Side-chain changes in a nanobody designed against a toprim domain-containing protein

The target is a toprim domain-containing protein from Enterobacterales, or possibly one domain of it.

Target sequence: FDKQTVVVCEGAFDVMGVKRAIFDEETLRDYVEPIGTFGMHLSGNTTQDAEDQLGAFLTLKARGLRNVIMMWDSEKQAIRNTMAAARRLTSIGLNVKVACLGEEGLDPGDATPEQIIKAYYRAKPYTKQLELQSKVLGIKAL

Starting nanobody, numbered sequentially along the chain: QVQLVETGGGLVQPGGSLRLSCTASGFTDDNYYMTWYRQAPGKQRELVAVIDDWSDERNYTDSVRGRFTISRDNTKNMVYLQMNSLKPEDTAVYYCNVYLDESWGQGTQVTVSS

Folding the sequences together gives this model.
């Protein structure tokens, strides 16, 4: 692994969608890697899974990872899980942004390349304030 | 209401260097990426370099990687494009912008010719 930026997705179809969009974007395709977590393990669904996933990111950070773009499903539960994951990744010293695809229920596997690239560049830095706002406003906080 | 002013273009011989400057103001909290685009005669405008103002990450197209450097100076609210080893195919009007903004400045002409 040799890139400083990843886009984190939930599943394989999401990763494929982001990979297609990034490959067509010349300023991203050699700089950004889409990766999947295959669920929301970083959100603490189980303690062991969350620790294993955080350990994987610590390994990536040791190899040069600096920046994480969380690009998960826009539904309310997914947004809360995304914020919890962003908080944990921020706590280990990664630069974390949270992306919004703009429509409730839309995921990266279903989004157009244009929607994915727009969400990438409009992603907001994680802060505790953003997390608190998202509990009230849902997708509109993003 | 992003306001953009590009300067520093000119005529230069192949192999030469130029430094473009961009004054950009009126950012919203959502505008973390500063960009340089170029448009050659008869061609579409193309993105050539990006800097993330938040993380300072810098990305380039293949045709300029290793020759062009995007940078910024937060104390002066300036973004730069240092262009080295210029080639005739770099001839274009160069524009700076924030990503996804529909407003454009006048641009600055770069001409690489013997």

All structures and outcomes described here are computed predictions, and none has been tested experimentally.

The Asn59Gly mutant is predicted to leave the nanobody far less able to bind. Asn59, in CDR2, hydrogen-bonds to the backbone of target Thr27 and rests against target Thr27 and Tyr31. With glycine, no reliable binding pose emerges, perhaps because these contacts vanish and the chain becomes more flexible.

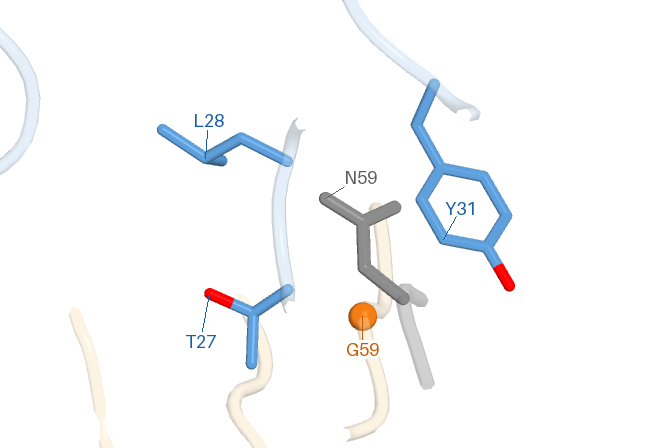
Asn59Gly beside target Thr27, Leu28 and Tyr31, with the old side chain in gray, the new residue in orange and the target in blue. Only one of the repeated predictions is pictured each time, with dashes for its possible hydrogen bonds; the text follows the consensus of the predictions, so the two can differ.

In prediction, Val50Thr + Trp54Ile looks like a large step backward. In CDR2, Val50 touches target Thr27, while Trp54 spreads over target Asn95, Val96, Lys97 and Pro125. The mutant cannot be placed with confidence. Losing the broad indole ring is a plausible cause, but the added polarity of threonine may also contribute.

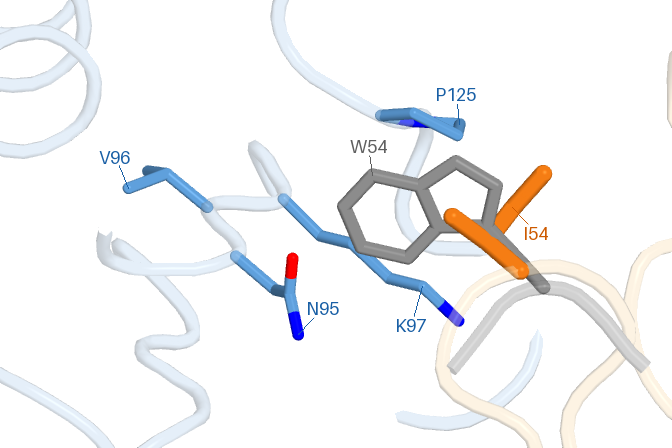
Trp54Ile beside target Asn95, Val96, Lys97 and Pro125.

With Asp53Asn, the complex is expected to form more readily. Neither residue at this CDR2 position makes a lasting target contact, so contacts do not explain the benefit of removing the charge. The mutant becomes the parent sequence, on which subsequent changes are made and judged.

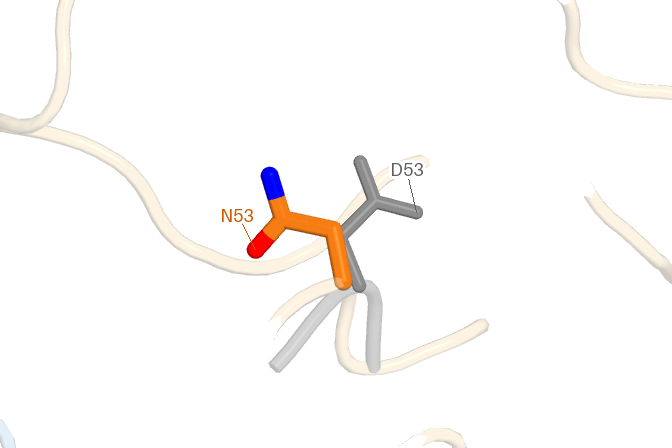
Asp53Asn, with no target residue near enough to be drawn.

Relative to the parent sequence, Arg58Ile + Leu100Gly is predicted to bind better. Position 58 in CDR2 only grazes target Tyr31 with either residue. In CDR3, Leu100 lies against target Lys118 and Arg122, whereas glycine scarcely reaches the latter. Binder Asn31 gains hydrogen bonds to target Lys97 and the Ala123 backbone and meets target Pro125, which binder Tyr32 leaves. Binder Glu57 loses its hydrogen bond to target Thr5. Neither change can be credited alone, and both are kept.

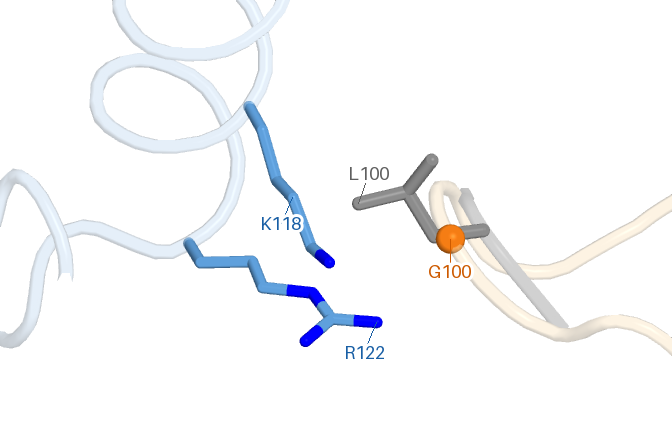
Leu100Gly beside target Lys118 and Arg122.

Modelling of Asn59Phe + Tyr99Lys indicates severely impaired binding. Phenylalanine cannot reproduce the hydrogen bond from Asn59 to the target Thr27 backbone, and lysine removes the CDR3 ring that lies against target Tyr121. Either loss could explain why no dependable pose is found.

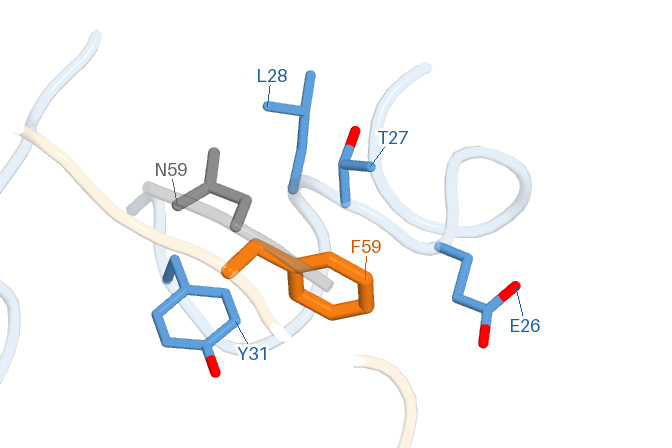
Asn59Phe beside target Glu26, Thr27, Leu28 and Tyr31.

Asp52Ser gives a loss of predicted affinity. Asp52 in CDR2 forms a salt bridge with target Lys97, which the short, neutral serine hardly reaches. A new contact between binder Asp56 and target Arg66 apparently fails to make up for the charge pair.

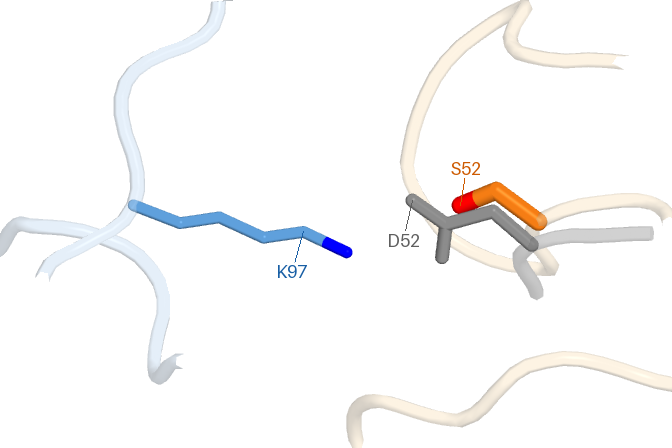
Asp52Ser beside target Lys97.

The Asp56Lys mutant is expected to leave the nanobody better able to bind. Asp56 in CDR2 has no stable partner, whereas Lys56 makes a backbone hydrogen bond with target Asn67 and leans on target Asn95. Target Lys97 now hydrogen-bonds to binder Asn53 in place of Asn31 and Tyr33, although Tyr33 packs against it. Binder Asn31 also releases target Ala123. The gain may reflect closer engagement of CDR2, and the change is carried forward.

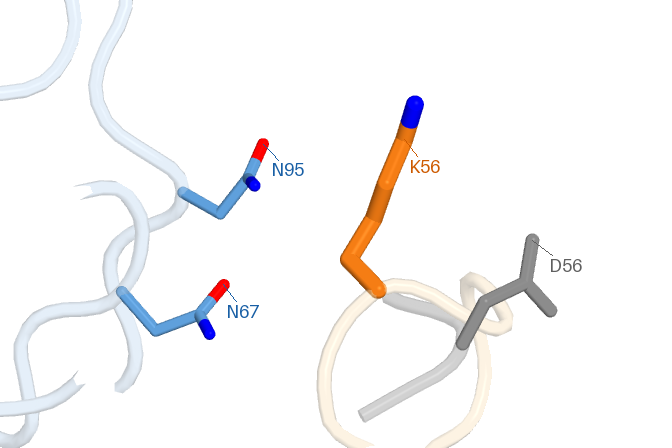
Asp56Lys beside target Asn67 and Asn95.

As modelled, Tyr33Ser looks like a step backward. Tyr33 in CDR1 lies against target Lys97, Tyr120 and Tyr121, of which serine retains only Tyr121. Binder Asn53 and Lys56 also lose their contacts, although binder Tyr99 gains target Ile117 and Lys118. The large ring may therefore help to seat the neighbouring CDR2.

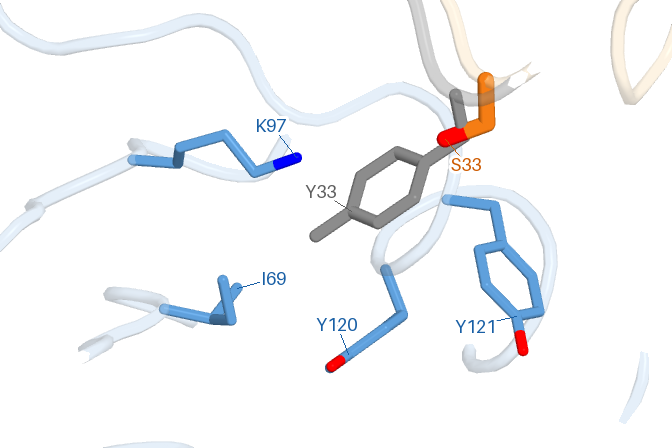
Tyr33Ser beside target Ile69, Lys97, Tyr120 and Tyr121.

With Lys56Arg + Glu57Leu, the complex is predicted to form far less readily. In the parent sequence, Lys56 makes its backbone hydrogen bond with target Asn67, and Glu57 now touches and hydrogen-bonds to target Tyr120. The mutant has no convincing pose. A leucine side chain cannot hydrogen-bond, but the bulkier head of arginine could also be responsible.

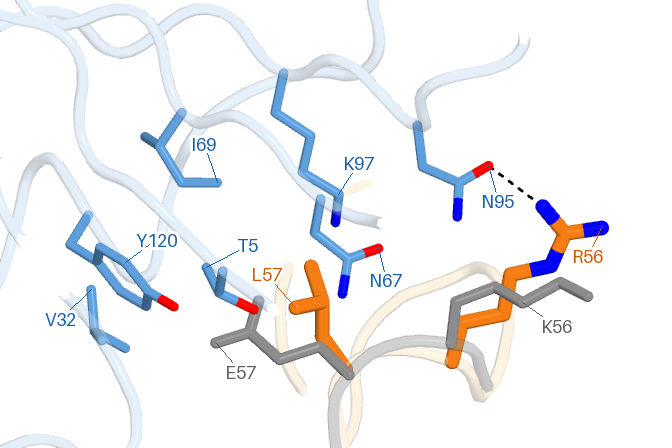
Lys56Arg + Glu57Leu among target residues including Asn67, Asn95, Lys97 and Tyr120.

Compared with the parent sequence, Glu57Asp is computed to bind better. The shorter acid keeps the hydrogen bond to target Tyr120 while giving up the packing. In CDR1, binder Asp30 gains a salt bridge with target Arg122, and binder Tyr32 settles on target Lys124 and Pro125. These gains seem to outweigh the departure of binder Asn31 from target Pro125 and of binder Lys56 from target Asn95. The change is retained.

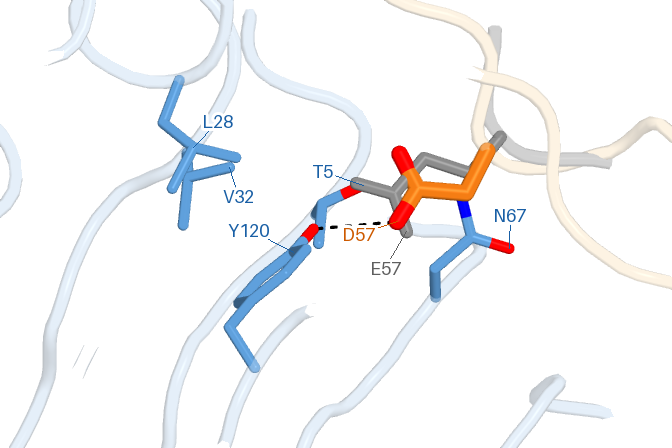
Glu57Asp among target residues including Thr5, Asn67 and Tyr120.

For Asp29Asn, the prediction is greatly impaired binding. Neither residue at this CDR1 position steadily contacts the target, so the effect is presumably indirect. Binder Asp30 trades its salt bridge with target Arg122 for contact with target Lys124. Binder Val50 leaves target Thr27, and framework Tyr60 loses its backbone hydrogen bond with target Tyr31.

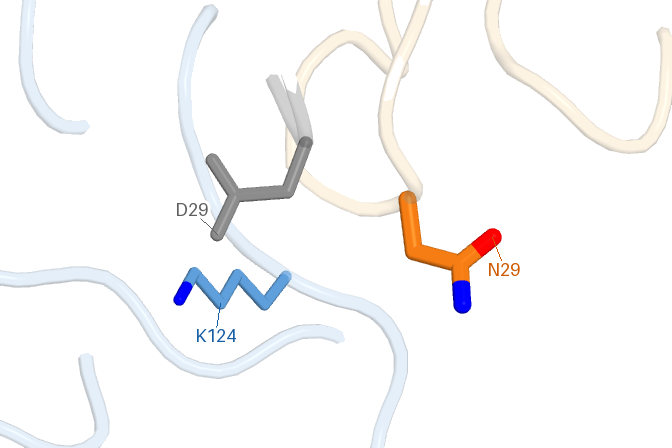
Asp29Asn beside target Lys124.

Tyr33Asp + Asp57Val brings a large loss of predicted affinity. The first change removes the ring lying against target Lys97, Tyr120 and Tyr121, and the second removes the carboxylate bonded to that same Tyr120. No trustworthy pose results, and the two effects cannot be separated.

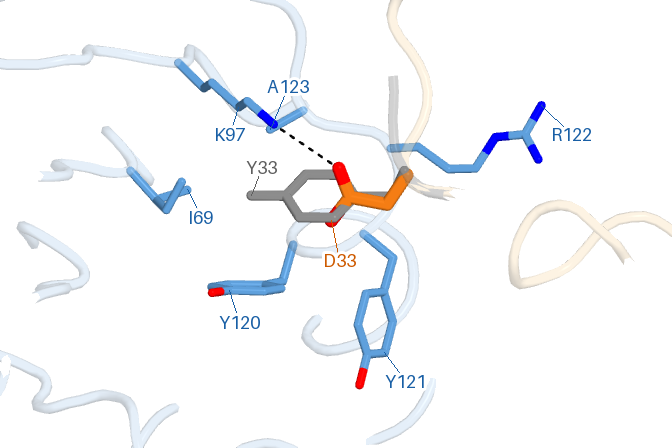
Tyr33Asp among target residues including Lys97, Tyr120 and Tyr121.

The Val50Ile mutant is predicted to be much less able to bind. Val50 now touches both target Thr27 and Tyr121, but isoleucine keeps only Tyr121. Binder Tyr60 loses its backbone hydrogen bond with target Tyr31, binder Arg65 its salt bridge with target Asp30, and binder Tyr99 its contact with target Lys118. Despite new packing by binder Trp54 and Lys56, the site appears too tight for an extra carbon.

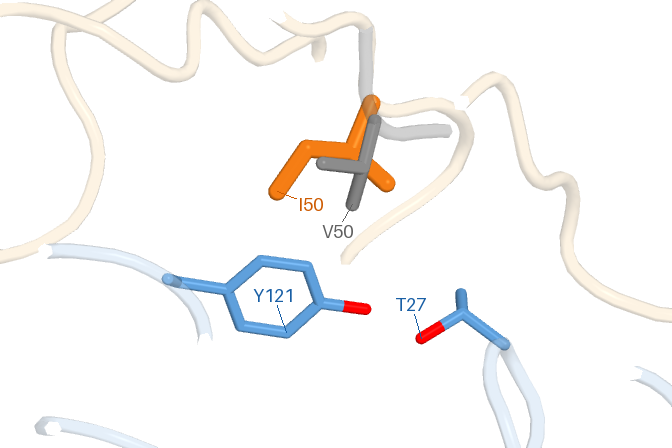
Val50Ile beside target Thr27 and Tyr121.

In the computed comparison, Lys56Asp + Tyr99Arg looks like a major setback. Position 56 reverts to the less favored aspartate, which earlier lacked the backbone bond with target Asn67. Tyr99 rests on target Ile117, Lys118 and Tyr121 and makes a backbone hydrogen bond with target Arg122, so arginine would bring positive charge near basic residues. Both changes may contribute to the absence of a reliable pose.

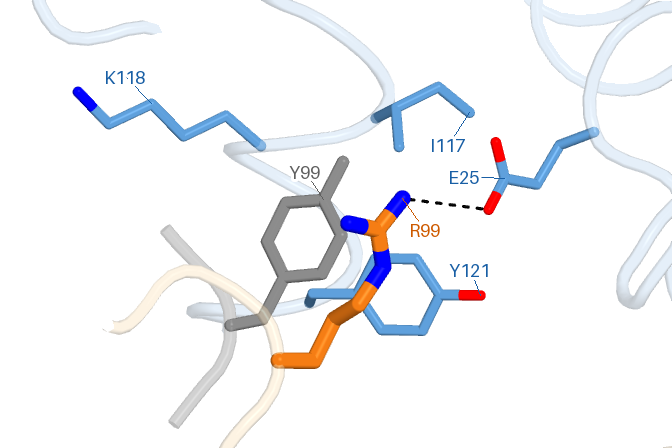
Tyr99Arg beside target Glu25, Ile117, Lys118 and Tyr121.

With Tyr33Lys, the complex is expected to form much less readily. Lysine still touches target Tyr121 but loses the ring's other contacts and sits near target Lys97, which probably repels it. Binder Asn31 regains its earlier partners, while binder Asp30 and Tyr32 lose theirs. Together with the serine mutant, this suggests a preference for a large, uncharged ring.

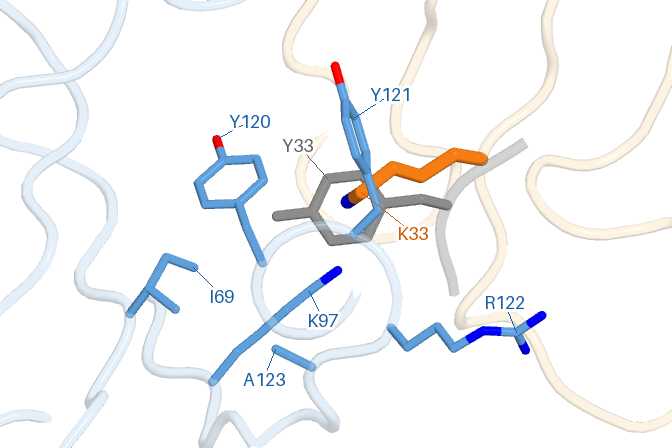
Tyr33Lys among target residues including Lys97, Tyr120 and Tyr121.

Relative to the parent sequence, Gly100Ser is predicted to bind far worse. Glycine brushes target Arg122, and serine brushes target Lys118 as well. Elsewhere, binder Val50 leaves target Thr27, and binder Asn53 loses its hydrogen bond to target Lys97. The local contacts explain little, although this pose may depend on the backbone freedom of glycine.

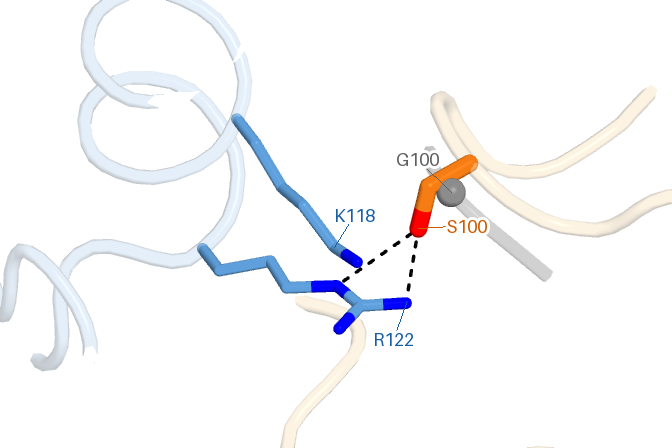
Gly100Ser beside target Lys118 and Arg122.

Asp29Val + Asp30Thr leads to a steep fall in predicted affinity. Binder position 29 still has no steady partner, and threonine cannot keep the salt bridge from binder Asp30 to target Arg122. Binder Tyr32 also leaves target Lys124 and Pro125, and binder Val50 leaves target Thr27. Since Asp29Asn alone is damaging, the fall cannot be assigned solely to position 30.

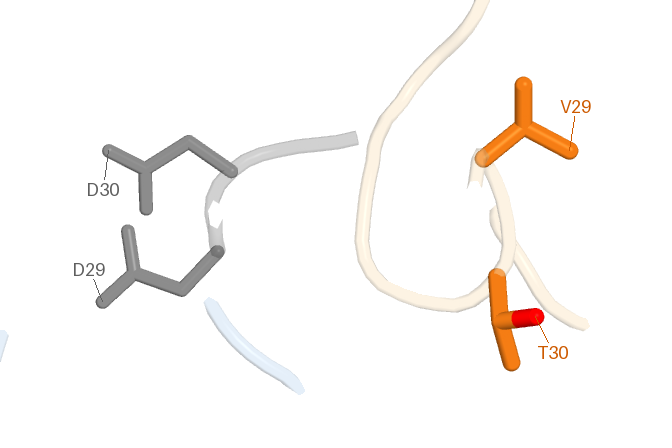
Asp29Val + Asp30Thr, with the old binder laid onto the new pose and no target residue near enough to be drawn.

The best design overall carries Asp53Asn + Asp56Lys + Glu57Asp + Arg58Ile + Leu100Gly. It is predicted to bind far better than the starting nanobody, and its interface is modelled with confidence.

Final sequence: QVQLVETGGGLVQPGGSLRLSCTASGFTDDNYYMTWYRQAPGKQRELVAVIDNWSKDINYTDSVRGRFTISRDNTKNMVYLQMNSLKPEDTAVYYCNVYGDESWGQGTQVTVSS

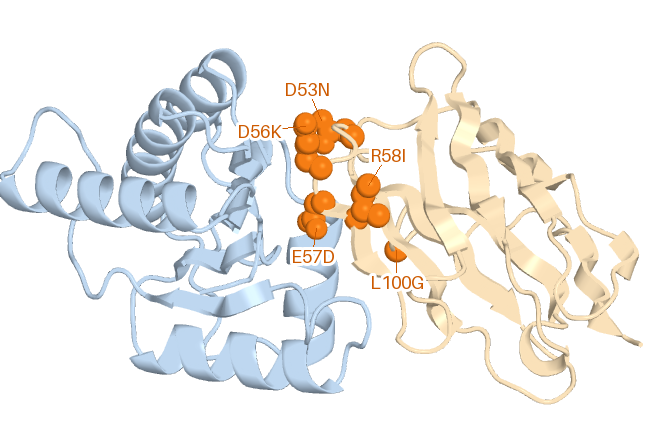
The final complex, with the target in pale blue, the binder in pale orange and side chains that differ from the start as orange spheres.

The predictions favor a binder that surrounds target Lys97 with an acid at position 52, a neutral amide at 53 and aromatic rings at 33 and 54. Nearby, they prefer lysine to aspartate at binder position 56, and a short acid at 57 facing target Tyr120. The target helix spanning Ile117 to Arg122 is best met by binder Tyr99 followed by glycine, with binder Asp30 pairing with target Arg122 and binder Tyr32 covering the loop beyond. The target loop from Glu26 to Tyr31 is held by binder Val50 and Asn59, together with framework Leu47, Tyr60, Thr61, Asp62 and Arg65, although these framework positions remain untested.

The predictions disfavor a small or positively charged residue at binder position 33, added bulk at 50 or 100, and removal of the acid at 52 or the amide at 59. They also favor keeping binder Asp29, which appears to matter without steadily touching the target.